# Editing a minibinder against a Paenibacillus LytTr domain protein

The target, a LytTr DNA-binding domain-containing protein from Paenibacillus (possibly one domain of it): MHRPFHVVNRRKDGSFDIVEIDLNDVRFVGSLNGEKYLQTHEGAFYYIKSPEEQERFFSLQGFVKIDRCFMVQKDKIEFYDEDTHQVFFEKEPVGKDALRAPVSRAHYKEVRDIRRRGSSTAKNGLLSNRNPLTE

The starting design, an 87-residue minibinder: GLSSEAIRREFARLQAFLIQNLPKMVEKSGKITEEGARIILRASRVYPLSREEFISSVAMNMVLNDNYDSEEEALRVLEEVFKEEDQ

A model of the two together, with the target as the first chain:
Amino acid sequence: MHRPFHVVNRRKDGSFDIVEIDLNDVRFVGSLNGEKYLQTHEGAFYYIKSPEEQERFFSLQGFVKIDRCFMVQKDKIEFYDEDTHQVFFEKEPVGKDALRAPVSRAHYKEVRDIRRRGSSTAKNGLLSNRNPLTE
Amino acid sequence: GLSSEAIRREFARLQAFLIQNLPKMVEKSGKITEEGARIILRASRVYPLSREEFISSVAMNMVLNDNYDSEEEALRVLEEVFKEEDQ
């Protein structure tokens, strides 16, 4: 069984790479100073954990950072709402539970090429989604 | 099926999903939550990986995320989640 897995290769100069290994090449899982690692004949590899490591890995998978706290897969964005500075992942989002994520001012460039909408609440039938029976 | 490169991409996408979602799927005690079990079962149908490939990837992510001390323990727990689904 092929077992591809992405891990962190830490270099002595403090830099790192995200690399793909095969878990079949792992001889053991070790622990040092409370940190687990995968030992192979080519070296020890670490879990993708820090914010910087995650950002690099997610970027390789097509994610983009649009806010301090959100990385989203750009190909899943349906439109950008210019009035509220949010991206939506559905063509016709309805109500407060619609899948969405905020876009901070620092990241507006990341969504410049995304289809835009303004005043989407008028089209979405806001009244039809204000259900007084919410629990 | 899928090409070798397409399969590797699906493993990477699954791993990205797990890195974001494992904290809400597994309690600090190591117990998989009821919601976590539903997420695992739903994800297993979304990613075009065999059950063995899927479970193998989830298990190692759980070990490296400190949910379990060994892959064998993680595999056992995950197999119980799928045992309930299979009846």

At the starting site, binder helix 1 lies against target P4, F5, H6, F57 and F58, while helix 3 covers target F5, L23, L38 and Y47. Around this largely nonpolar surface, target R3, E20 and K36 form salt bridges with the binder.

Every structure and binding effect here is predicted by computation, not measured. Each candidate is made from, and compared with, the best design so far, called the template.

## R8I

R8I, in helix 1, gives a predicted loss. Isoleucine still rests against target P4 and E20 but cannot form arginine's salt bridge to E20, which suggests that the charge matters here.

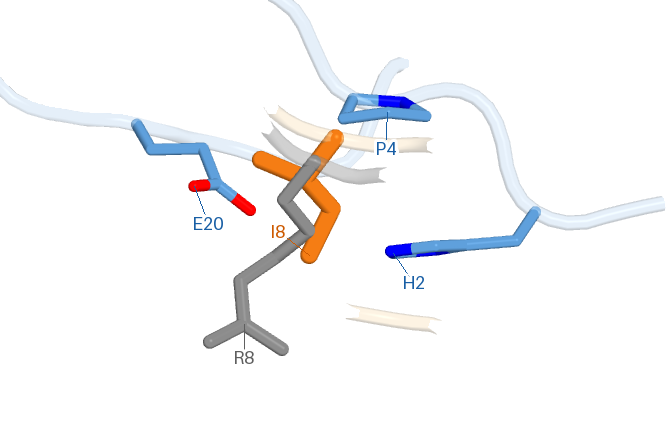
R8I beside target H2, P4 and E20, with the old side chain gray, the new one orange and target residues blue. Throughout, dashed lines are the polar contacts of just the one model drawn; the text counts only contacts that most of the models share.

## Q15N

Q15N, also in helix 1, is inferior by the score. Asparagine keeps target F5 and F57 but loses glutamine's hydrogen bond to the target H6 backbone, probably because it is one carbon shorter. Binder A12 also leaves target F57.

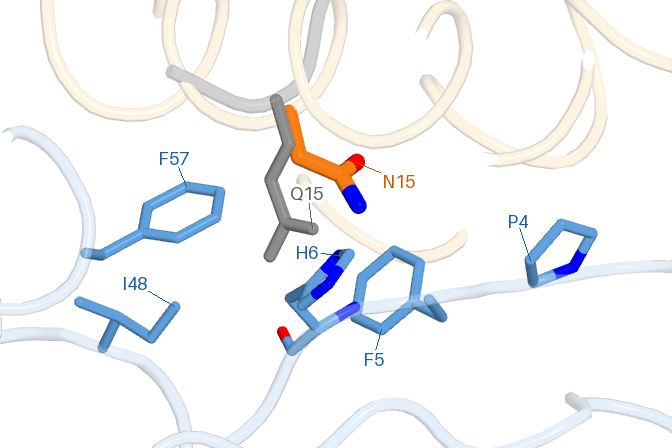
Q15N with target P4, F5, H6, I48 and F57.

## D69Y

The loop edit D69Y comes out about level in the prediction. A salt bridge to target K36 gives way to a glancing tyrosine contact. Binder D66 also pairs with that lysine, perhaps making D69 dispensable.

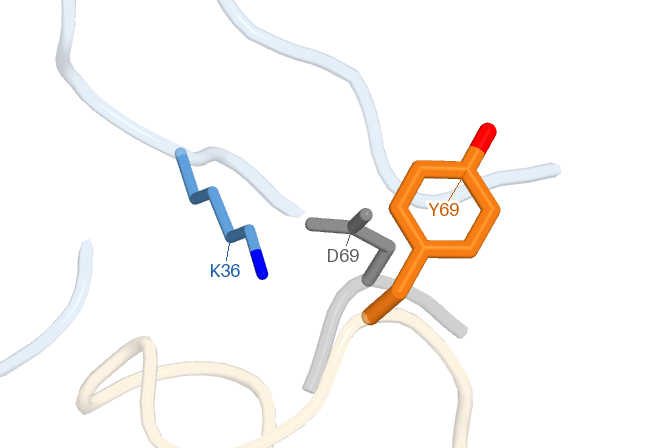
D69Y beside target K36.

## R8A and E71H

Together, R8A and E71H bring a large predicted loss. Alanine keeps target P4 but gives up E20, while histidine in helix 4 only grazes target R3, and binder E52 leaves target M1. Removing both salt bridges is the likely cause, though each edit's share is unknown.

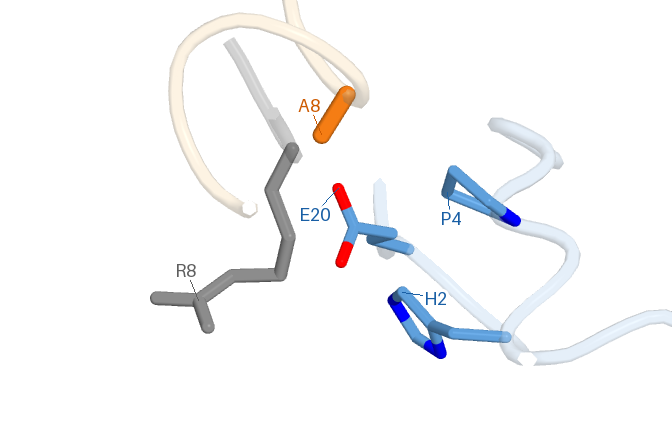
R8A with target H2, P4 and E20.

## L64A

L64A, in helix 3, comes out ahead in the prediction and becomes the template. Leucine lies against target F5, L38 and Y47; alanine keeps only Y47 of these, but its backbone hydrogen-bonds to target K49. Binder M60 gains target Y47 as binder N61 eases off F5. The smaller side chain may let the helix settle more favorably.

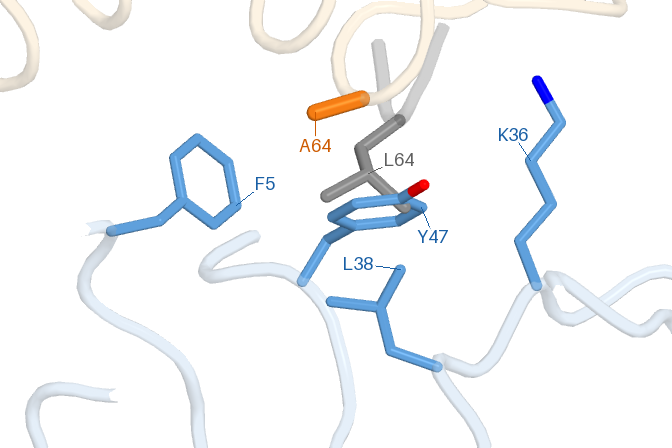
L64A with target F5, K36, L38 and Y47.

## R13Y and F17Q

R13Y with F17Q, both in helix 1, leaves the prediction essentially unchanged. Arginine pairs with target D75 but sits near the like charge of K76; in a shifted pose, tyrosine meets target F63 and Q73 instead. Position 17 goes from no lasting contact to brushing target F63 and N131. These exchanges may cancel.

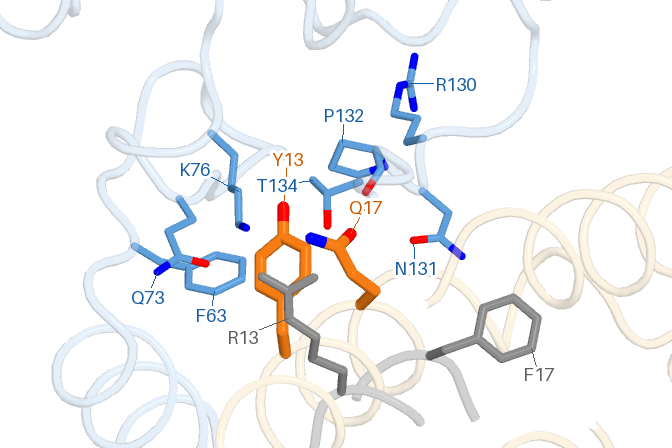
R13Y and F17Q with target F63, Q73, K76, R130, N131, P132 and T134.

## R13M and I19M

The helix 1 pair R13M and I19M roughly ties with the template. M13 trades the salt bridge for nonpolar contact with target F63, and M19 keeps isoleucine's target partners, I48, Q54, F57 and F58. New contacts elsewhere with the target's tail bring no net predicted gain.

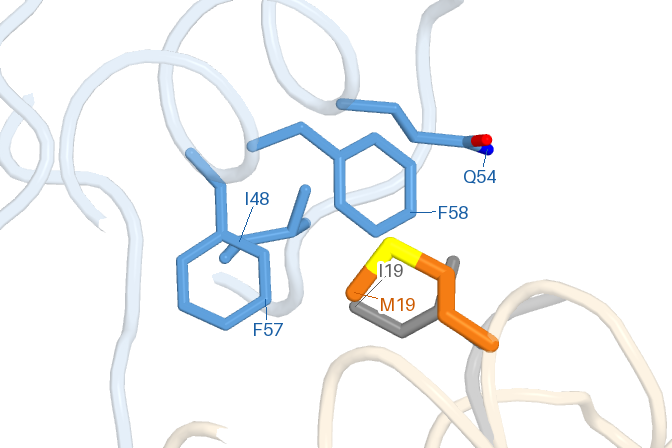
I19M among target I48, Q54, F57 and F58.

## R13G and I39M

R13G with I39M is superior by the score, and both edits enter the template. Glycine sheds arginine's attraction to target D75 and its likely repulsion from K76. In helix 2, methionine reaches target P132 and L133, where isoleucine has no stable partner. The pose shifts, bringing binder E10 to target K76 and binder Q20 to target F70. Neither edit can be credited alone.

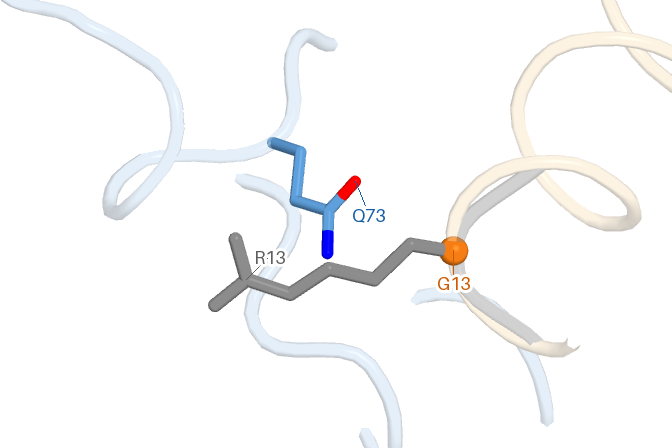
R13G near target Q73, with the old binder laid onto the new pose.

## V63E

V63E, in helix 3, makes little predicted difference. Glutamate keeps the backbone hydrogen bond to target K36, adding a salt bridge to it and a hydrogen bond to target Y47. Binder R8, however, loses packing against target H2 and E20, possibly offsetting the additions.

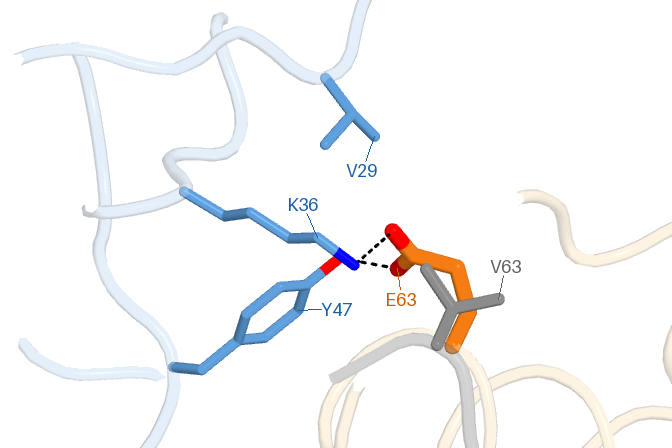
V63E with target V29, K36 and Y47.

## E52L and E53F

By the score, E52L with E53F is on a par with the template. Both helix 3 glutamates touch target M1, and neither replacement holds any contact. A chain end is often mobile, so this one may contribute little.

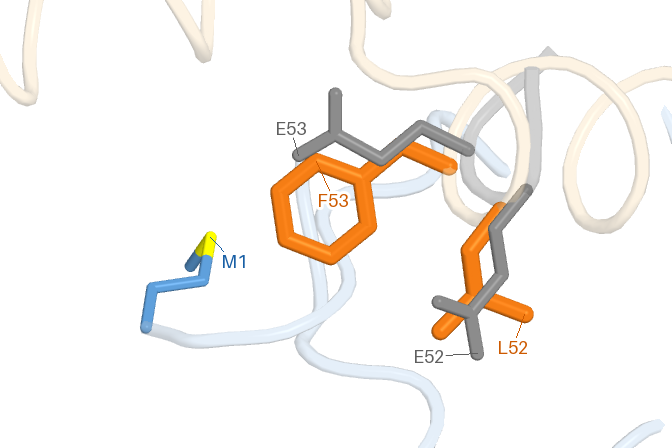
E52L and E53F near target M1.

## S44R

S44R, in helix 2, yields a predicted gain and is carried forward. Neither serine nor arginine steadily touches the target, so direct contacts do not explain it. Elsewhere, binder R42 gains a hydrogen bond to the target V94 backbone, while some packing is lost, including binder M39 against target P132.

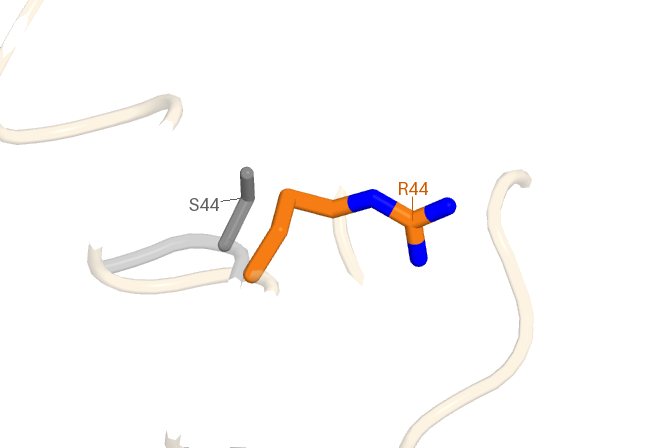
S44R, with no target residue close enough to draw.

## F11W

With F11W, in helix 1, the prediction hardly moves. Tryptophan keeps phenylalanine's contact with target P4 and extends to R3, but the larger ring appears to add little.

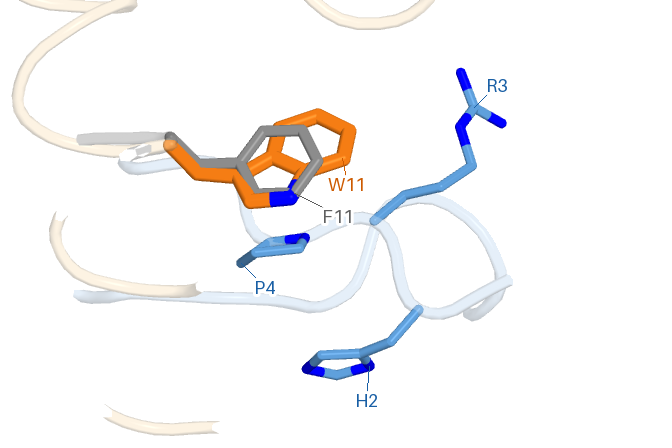
F11W with target H2, R3 and P4.

## G13H and Y47L

G13H with Y47L comes out far behind in the prediction. Histidine, like glycine, only skims the target. Binder Y47, in a loop, hydrogen-bonds to target Q73 and leans on K76; leucine, lacking ring and hydroxyl, does neither. Binder R38 and R42 also lose contacts with target D97, V94 and L99. Losing the tyrosine is a plausible cause, though G13H may contribute.

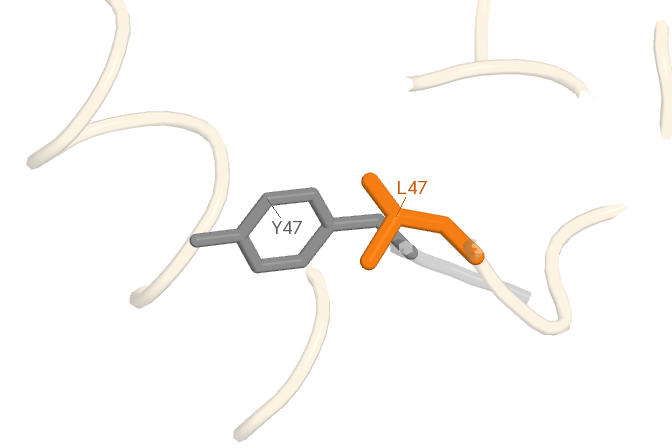
Y47L, with the old binder laid onto the new pose and no target residue close enough to draw.

## Y47H and D66E

A large predicted loss follows the loop edits Y47H and D66E. Histidine, though aromatic and polar, keeps none of tyrosine's contacts. The longer glutamate pairs with target K49 alone, where aspartate also holds K36, and binder E10 parts from target K76. Either edit could be responsible.

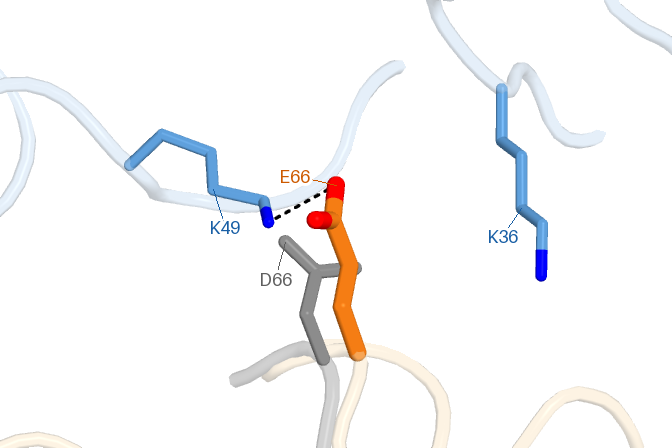
D66E with target K36 and K49.

## E53D

E53D, in helix 3, is about neutral by the score. The shorter acid no longer reaches target M1, again suggesting that this contact is expendable.

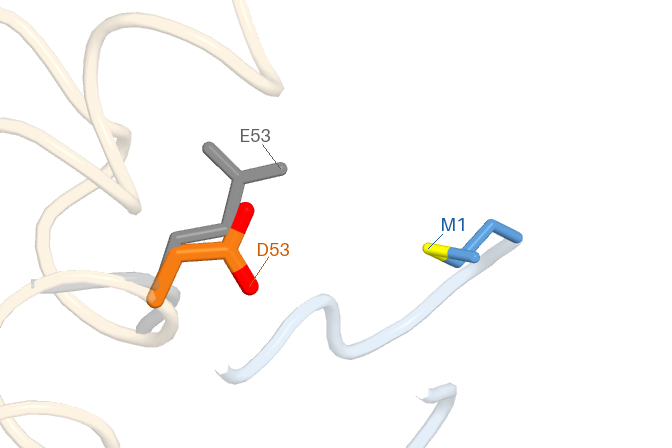
E53D near target M1.

## V63F

The V63F candidate finishes about even in the prediction. Valine in this template just brushes target Y47, whereas phenylalanine lies against target V29 and K36, with a backbone hydrogen bond to K36. As with glutamate here, added contacts bring no clear advantage.

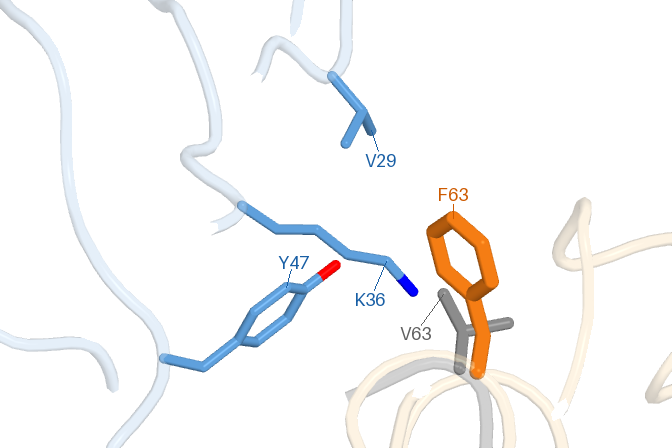
V63F with target V29, K36 and Y47.

## R45N and Y47K

R45N with Y47K is far inferior by the score. Asparagine in helix 2 drops arginine's salt bridge to target E90. Lysine loses tyrosine's hold on target Q73 and K76, and K76 may repel it. Every candidate replacing binder Y47 falls far behind, which implicates that residue, although each carries a second edit.

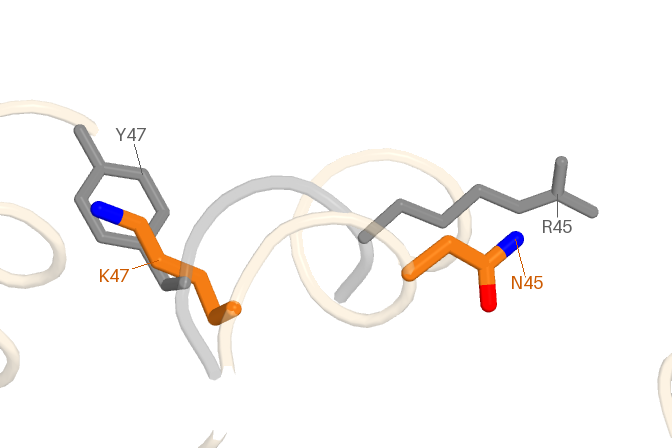
R45N and Y47K, with the old binder laid onto the new pose and no target residue close enough to draw.

## F11H

F11H produces no clear predicted gain or loss. Histidine sits against target P4 as phenylalanine and tryptophan do, so the proline seems to accept various flat rings.

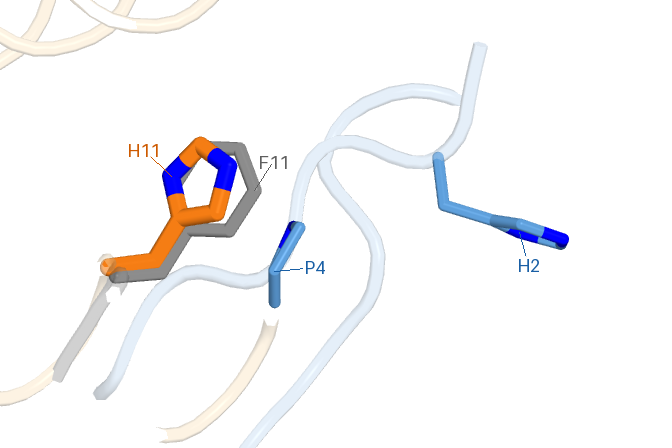
F11H with target H2 and P4.

## Q20K and N61H

The prediction puts Q20K with N61H far behind. In helix 1, lysine keeps target F58 but exchanges glutamine's F70 contact and M71 backbone hydrogen bond for a bond to Q54. In helix 3, histidine engages target F5 and Y47, where asparagine only grazes F5. The pose shifts and binder R8, Q15 and A16 lose packing, so either edit may be unseating helix 1.

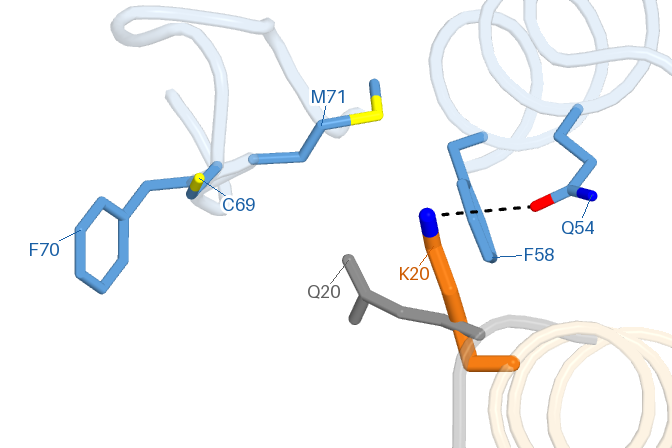
Q20K with target Q54, F58, C69, F70 and M71.

## The final design: R13G, I39M, S44R and L64A

The best design carries these four edits and comes out far ahead of the start, with a confidently predicted interface.

Its sequence: GLSSEAIRREFAGLQAFLIQNLPKMVEKSGKITEEGARMILRARRVYPLSREEFISSVAMNMVANDNYDSEEEALRVLEEVFKEEDQ

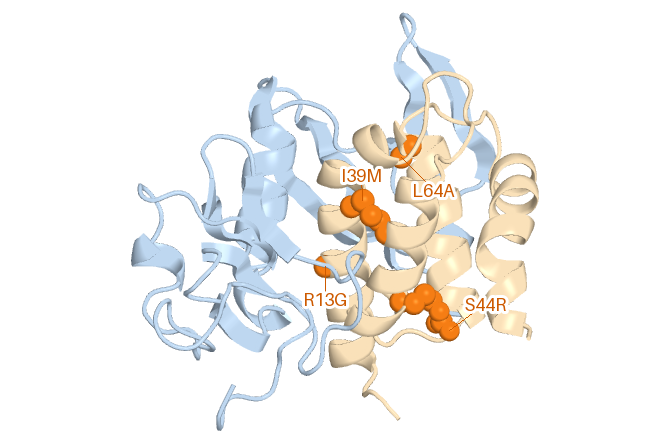
The final complex, with the target pale blue, the binder pale orange and side chains that differ from the start as orange spheres.

## What this target wants from a binder

The predictions favor a nonpolar center, with binder A16 and I19 against target F57 and F58, and binder M60 against target F5, L23 and Y47. Glutamines at binder positions 15 and 20 reach the target backbone, and tyrosine at binder position 47 engages target Q73 and K76.

Around that center they favor complementary charges: binder R8 with target E20, and, on less direct evidence, binder E10, R38, R45 and E71 with target K76, D97, E90 and R3 respectively, plus binder D66 with target K36 and K49. In the binder, alanine is preferred to leucine at 64, G13 and M39 are favored as a pair, and R44 helps for no evident reason.

They argue against removing the charge of binder R8 or shortening Q15 and, from paired edits only, against replacing binder Y47 or combining Q20K with N61H. Binder positions 11, 52, 53, 63 and 69 tolerate the replacements tried, with no predicted gain even where contacts are added.